# Mutating a minibinder against an SGNH hydrolase-type esterase domain

The target is an SGNH hydrolase-type esterase domain-containing protein from Rhodospirillales.

Target sequence: MKRVCFVGASTVEGQGDENSLGWPGRLAALERQTGRAFIPYNLGVRGQTLREIRARAKAECAARIQDPKSDLIVLGTGMNDLARIGTGAFRTPQRRTLADFTQLVEELAALAPLIVVGPFPVFEPKMPFHSAVSGMNFDFKNQDIEEAAENYAKICAARQMPYLNLFQPLSSDPDYMAGLQANDGLHSNGAGYQAIAGKLHVWHPWRTSAR

Starting binder sequence: SPEQFLFDLLAGMDDEDLDDFVEQSFDAGNKNVADILAAIFAGIDDRAGAERIVRRAEAVVARKRQ

All structures and binding effects described here were predicted by computation, and none was measured.

## F5->L/G12->H/F21->L

In the starting binder, the first lead, F5 on helix 1 packed against target S134, M136 and F138, G12 grazed target R96, and F21 on helix 2 lay against target I85 and A89. The variant ranked far lower, and no reliable pose emerged. Replacing the aromatic rings with smaller leucines may have loosened the packing, though the added bulk at position 12 could also have mattered.

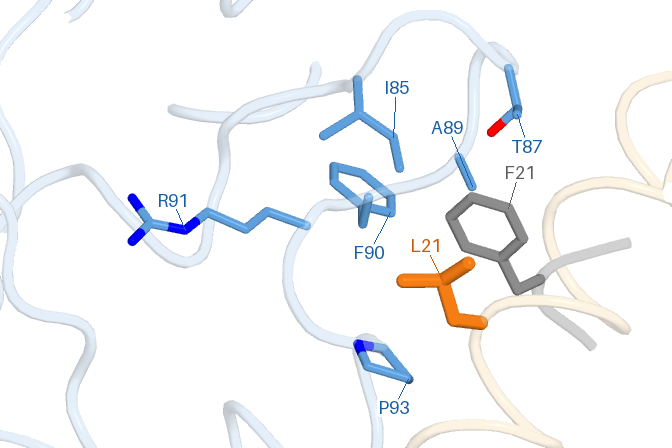
F21->L near target I85, A89 and P93, with the old side chain in gray, the new one in orange and target residues in blue. Dashes in these pictures mark polar contacts in a single prediction; some don't hold up in repeat predictions, and the text doesn't count them.

## S1->Q/V33->R

Both binder residues were peripheral, S1 at the N-terminus brushing target S134 and V33 on helix 3 brushing target T87. Predicted affinity was lower. Q1 stayed as marginal as the serine, R33 found no lasting partner, and binder P2 gained packing on target G135. These small shifts do not explain the decline.

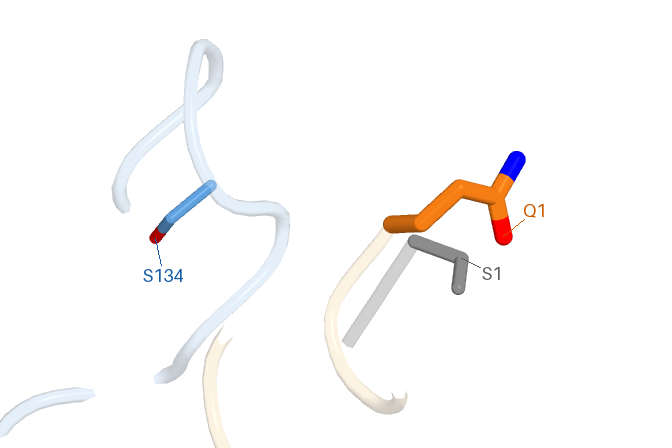
S1->Q beside target S134.

## D17->Q/Q24->W

On binder helix 2, D17 packed on target P93 and formed salt bridges with target R95 and R96. Q24 rested on target A89 and hydrogen-bonded to the backbone of target F90. The variant was a much poorer predicted binder and could not be placed with confidence. Glutamine lacks the charge for a salt bridge, a plausible cost, but the bulky tryptophan may have contributed.

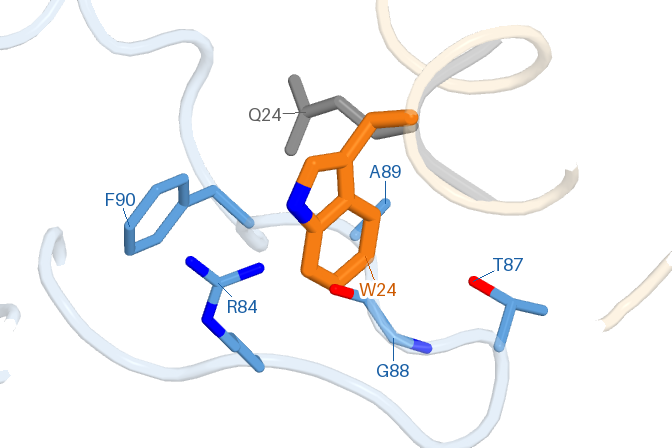
Q24->W overlaid on the lead's pose, with target R84, A89 and F90.

## D14->N/Q24->M

Binder D14, in the loop between the first two helices, formed a salt bridge with target R95, while Q24 bonded to the target's F90 backbone. These mutations were predicted to destabilize the complex greatly, leaving its geometry uncertain. Asparagine is uncharged and methionine hydrogen-bonds poorly, so either could have weakened a polar attachment.

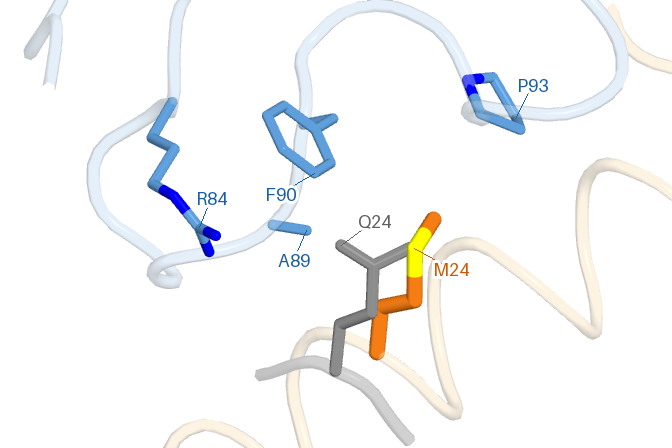
Q24->M near target R84, A89, F90 and P93.

## F5->H/F21->M/S25->A

Binder F5 and F21 supplied aromatic packing around target M136 and I85, respectively, and S25 on helix 2 hydrogen-bonded to target T87. The variant was expected to be a far weaker binder, with no dependable pose. It gave up the phenyl rings and the serine hydroxyl together, so the cost could not be assigned to any one of them.

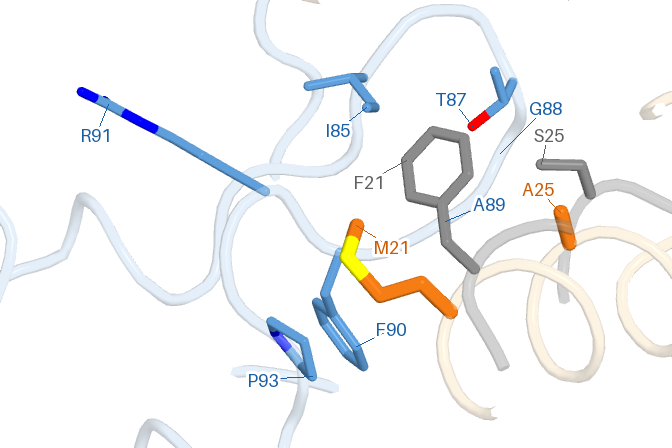
F21->M and S25->A along target I85, T87, G88 and A89.

## D17->Y/Q24->N

Binder D17 paired with target R95 and R96, and Q24 contacted target A89 and F90. Predicted affinity was much lower. N24 preserved the glutamine's contacts, whereas Y17 packed on target P93 and R96 without salt bridges. Binder E16 and D20 picked up salt bridges with target R96 and R95, respectively, but binder L9 and M13 lost their packing on target R91 and P93. This rearrangement suggested that neighboring acids could not simply stand in for D17.

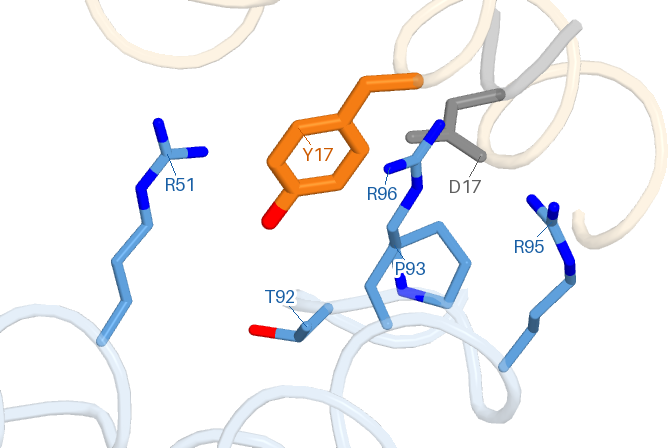
D17->Y among target P93, R95 and R96.

## D17->G/F21->Q

These binder residues sat a helical turn apart, D17 facing target R95 and R96, and F21 facing target I85 and A89. The variant ranked far below the current lead and yielded no trustworthy pose. Glycine removes the charge and tends to weaken a helix, while glutamine puts a polar group against nonpolar partners. Both were plausible liabilities.

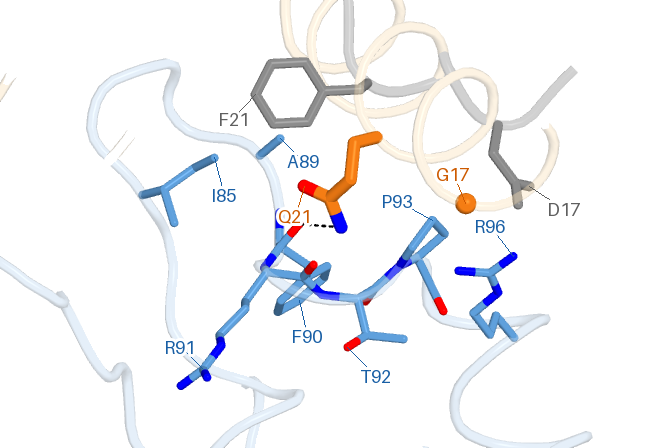
F21->Q and D17->G near target I85, A89, P93 and R96.

## S1->D/F5->R/D17->V

Binder S1 only skimmed target S134, F5 covered target M136 and F138, and D17 engaged target R95 and R96. The result was a far poorer predicted binder whose placement was unresolved. A likely reading is that charge arrived at a hydrophobic patch and vanished from a site where the target's arginines could use it.

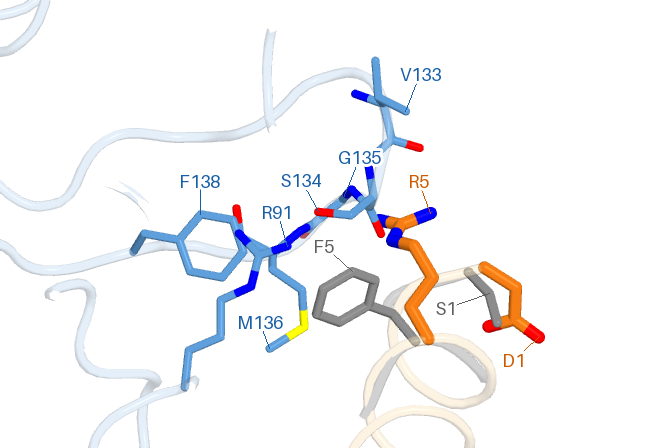
F5->R and S1->D superimposed on the lead's pose, beside target S134, M136 and F138.

## P2->H/F5->Y/D17->Q

Binder P2 lightly touched target S134, G135 and M136, next to the patch occupied by F5, while D17 held its salt bridges with target R95 and R96. Predicted affinity fell sharply, and no convincing pose was found. Every variant lacking D17 had fared badly, making that loss a suspect, although it never occurred alone.

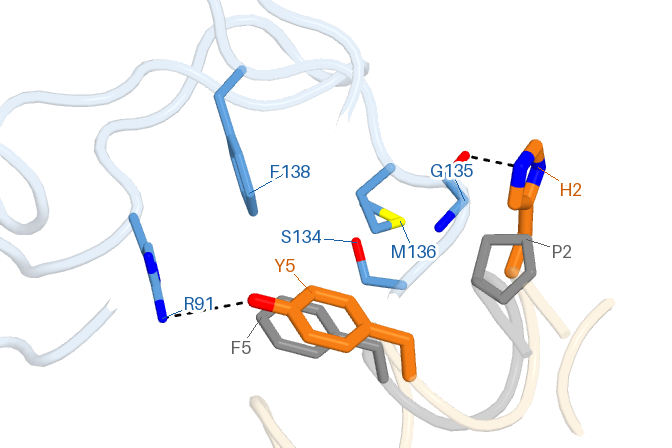
F5->Y and P2->H against target S134, G135, M136 and F138.

## F7->H/E16->R/I36->H

Binder F7 on helix 1 and I36 on helix 3 had no persistent target contacts, and E16 on helix 2 formed a salt bridge with target R95. The variant ranked higher and became the current lead, carrying all three mutations forward.

Neither histidine made steady contact, and R16 packed against target R95 despite their like charges. Elsewhere, binder P2 gained packing on target G135, F5 on target R91, and F21 on target T87. A subtle reseating of the binder may have outweighed the lost salt bridge, but no single mutation could be credited.

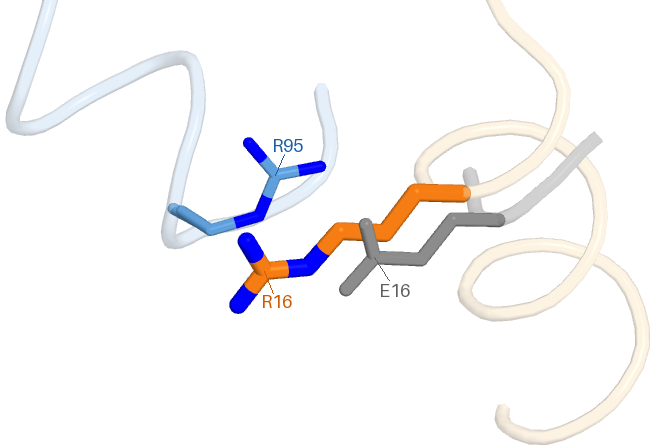
E16->R next to target R95.

## F5->W/Q24->L

In the current lead, binder F5 packed on target R91, S134, M136 and F138. Q24 packed on target A89 and F90 and bonded to the F90 backbone. The variant was expected to be a much weaker binder. W5 kept the ring's contacts and reached target I85, while binder P2 lost target G135. L24 retained the packing but not the hydrogen bond, perhaps leaving a polar backbone group covered by a purely nonpolar side chain.

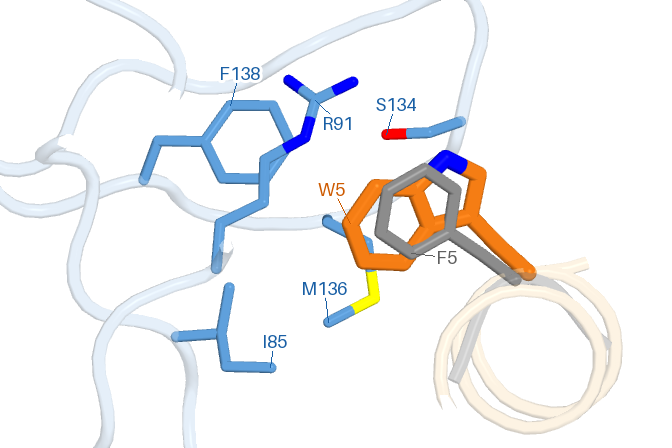
F5->W among target I85, R91, S134, M136 and F138.

## F5->W/Q24->Y

This variant also replaced binder F5, at the target's M136 patch, and Q24, at target A89 and F90. Predicted affinity was essentially unchanged, and the current lead stayed. W5 reproduced the phenylalanine's contacts, Y24 packed only on target A89, and binder D17 lost its packing on target P93.

Because this variant and the previous one differed only at position 24, tyrosine was clearly preferred to leucine alongside W5. Neither made the backbone hydrogen bond, so its loss alone could not explain the leucine result. Tryptophan appeared tolerable at position 5.

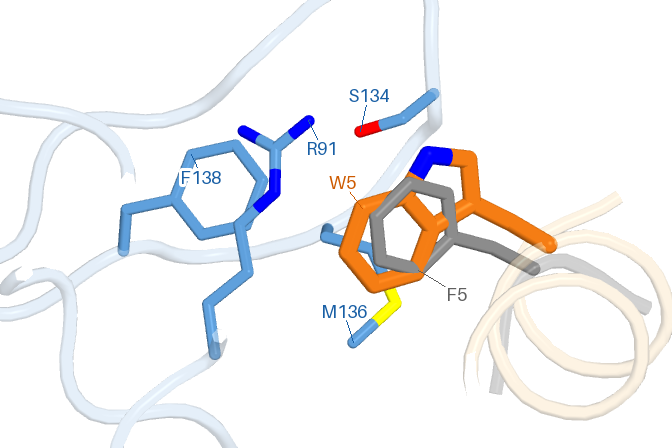
F5->W with target R91, S134, M136 and F138.

## P2->F/F21->L

Binder P2 sat against target G135, and F21 spanned target I85, T87 and A89. The pair of mutations was predicted to destabilize the complex severely, and the pose became unreliable. Leucine may have filled the space at position 21 too poorly, though exchanging proline for a large ring could also have disturbed the start of helix 1.

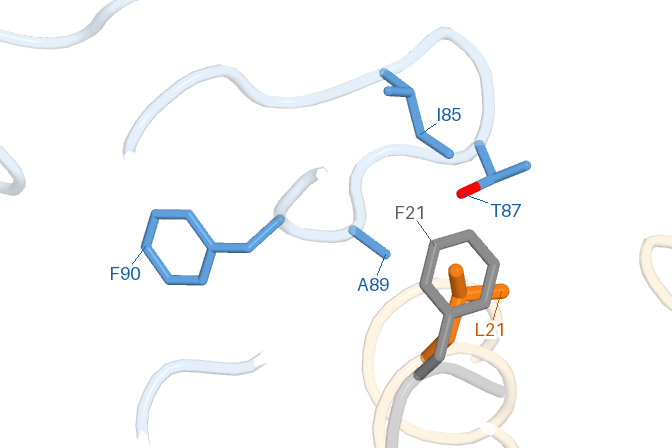
F21->L facing target I85, T87, A89 and F90.

## L6->K/L9->G/A28->I

On binder helix 1, L6 grazed target I85 and L9 packed on target R91. On helix 2, A28 lay against target G88. The variant ranked much lower, with no well-defined binding mode. Losing the leucines probably eroded the helix's nonpolar face, and isoleucine may have crowded the close approach to the target's glycine.

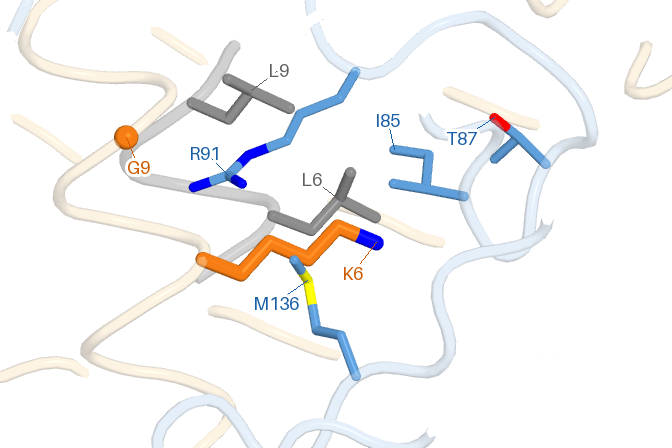
L6->K and L9->G near target I85, R91 and M136.

## F21->Y/N30->H

Binder F21 packed on target I85, T87 and A89, while N30, in the loop after helix 2, just reached target T87. This was a poorer predicted binder. H30 packed on target T87, but Y21 retained only target A89. Binder F5 also lost target R91, and A28 lost target G88. The added hydroxyl may have displaced the ring from a snug, mostly nonpolar site.

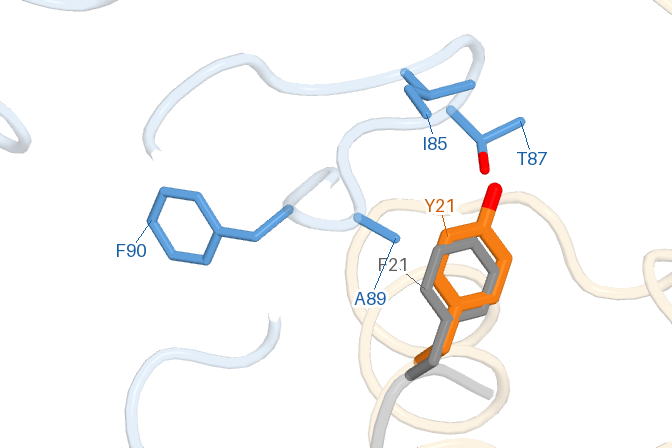
F21->Y beside target I85, T87, A89 and F90.

## D14->S/S25->D

In the current lead, binder D14 made only glancing contact with target R96, and S25 packed on and hydrogen-bonded to target T87. Predicted affinity was lower. S14 had no steady partner. D25 added backbone hydrogen bonding with target T87, and binder N30 gained packing there, but binder F21 lost target T87 and A28 lost target G88. The extra bonding may have come at the expense of a close fit along the target loop.

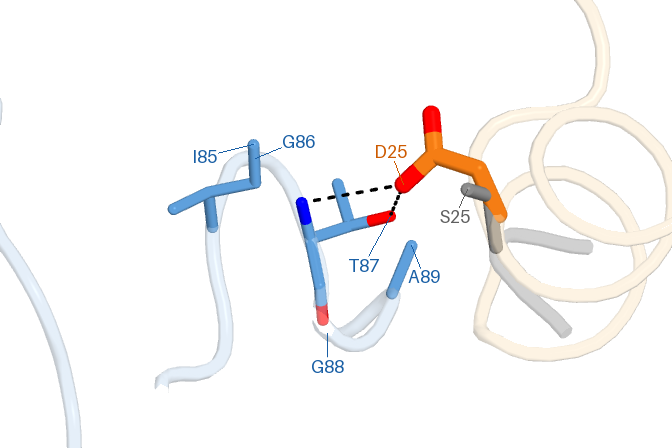
S25->D at the target loop from I85 to A89.

## D20->Q/A28->K

Binder D20 on helix 2 lay at the fringe of target R95, and A28 packed on target G88. The variant was expected to be a far weaker binder. Q20 only brushed target P93 and R95. K28 still touched target G88 but brought its positive charge near target R84, and binder F21 lost target T87. Repulsion, crowding and the removal of an acid near R95 were all possible causes.

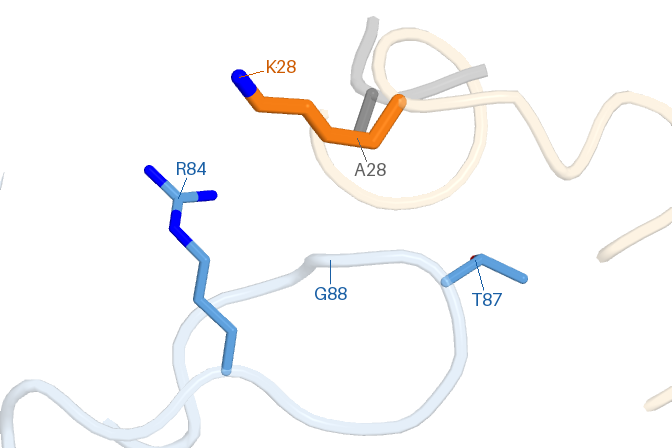
A28->K near target R84, T87 and G88.

## Q24->D/E51->D

Binder Q24 packed on target A89 and F90 and bonded to the F90 backbone, whereas E51 on helix 4 had no lasting target contact. The variant ranked far higher and became the current lead.

D24 kept the packing on target A89 and the backbone hydrogen bond, and D51 stayed out of contact. Binder D17 shifted its packing from target P93 to R96, D20 gained target P93, V33 gained target T87, and F5 lost target R91. A short, negative hydrogen-bond acceptor may suit this arginine-rich surface, although the effect of D24 was never separated from that of D51.

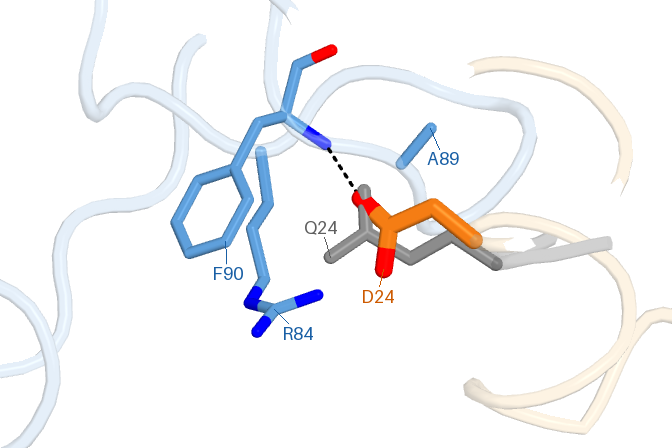
Q24->D with target R84, A89 and F90.

## The resulting design and the target's preferences

That variant was the best overall. It carried F7->H/E16->R/Q24->D/I36->H/E51->D, ranked far above the starting binder, and had a confidently predicted interface.

Final binder sequence: SPEQFLHDLLAGMDDRDLDDFVEDSFDAGNKNVADHLAAIFAGIDDRAGADRIVRRAEAVVARKRQ

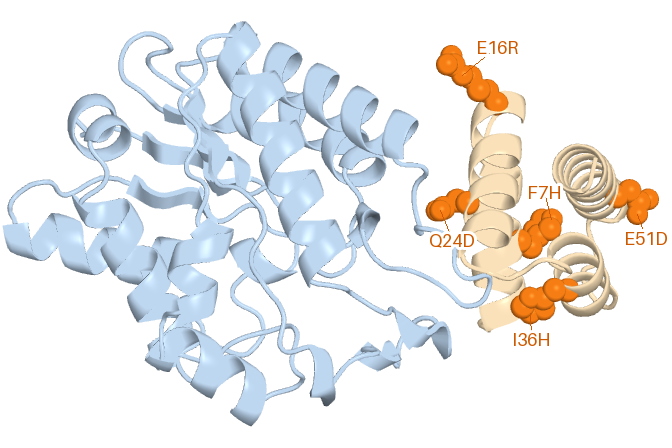
The final complex, with the target in pale blue, the binder in pale orange and the side chains that differ from the start as orange spheres.

Since mutations always came in groups, the preferences at individual positions are inferences. The predictions favor a large hydrophobic ring, phenylalanine or possibly tryptophan, at binder position 5 against target S134, M136 and F138. They also favor phenylalanine at 21 against target I85, T87 and A89, where every replacement, even tyrosine, belonged to a lower-ranked variant. Binder L9 and M13 supplied further packing on target R91 and P93.

Opposite the target's arginines, the predictions favor keeping binder D17 and its acidic neighbors. In the final model, D14 and D17 paired with target R96, and D20 with target R95. Position 16 did not need to be acidic.

Along the target loop from T87 to F90, the predictions favor small side chains on the binder: aspartate at 24 for the F90 backbone, serine at 25 for T87, and alanine at 28 for G88. They argue against removing the charge at 17, smaller or polar replacements for the rings at 5 and 21, leucine at 24, and bulk or positive charge at 28.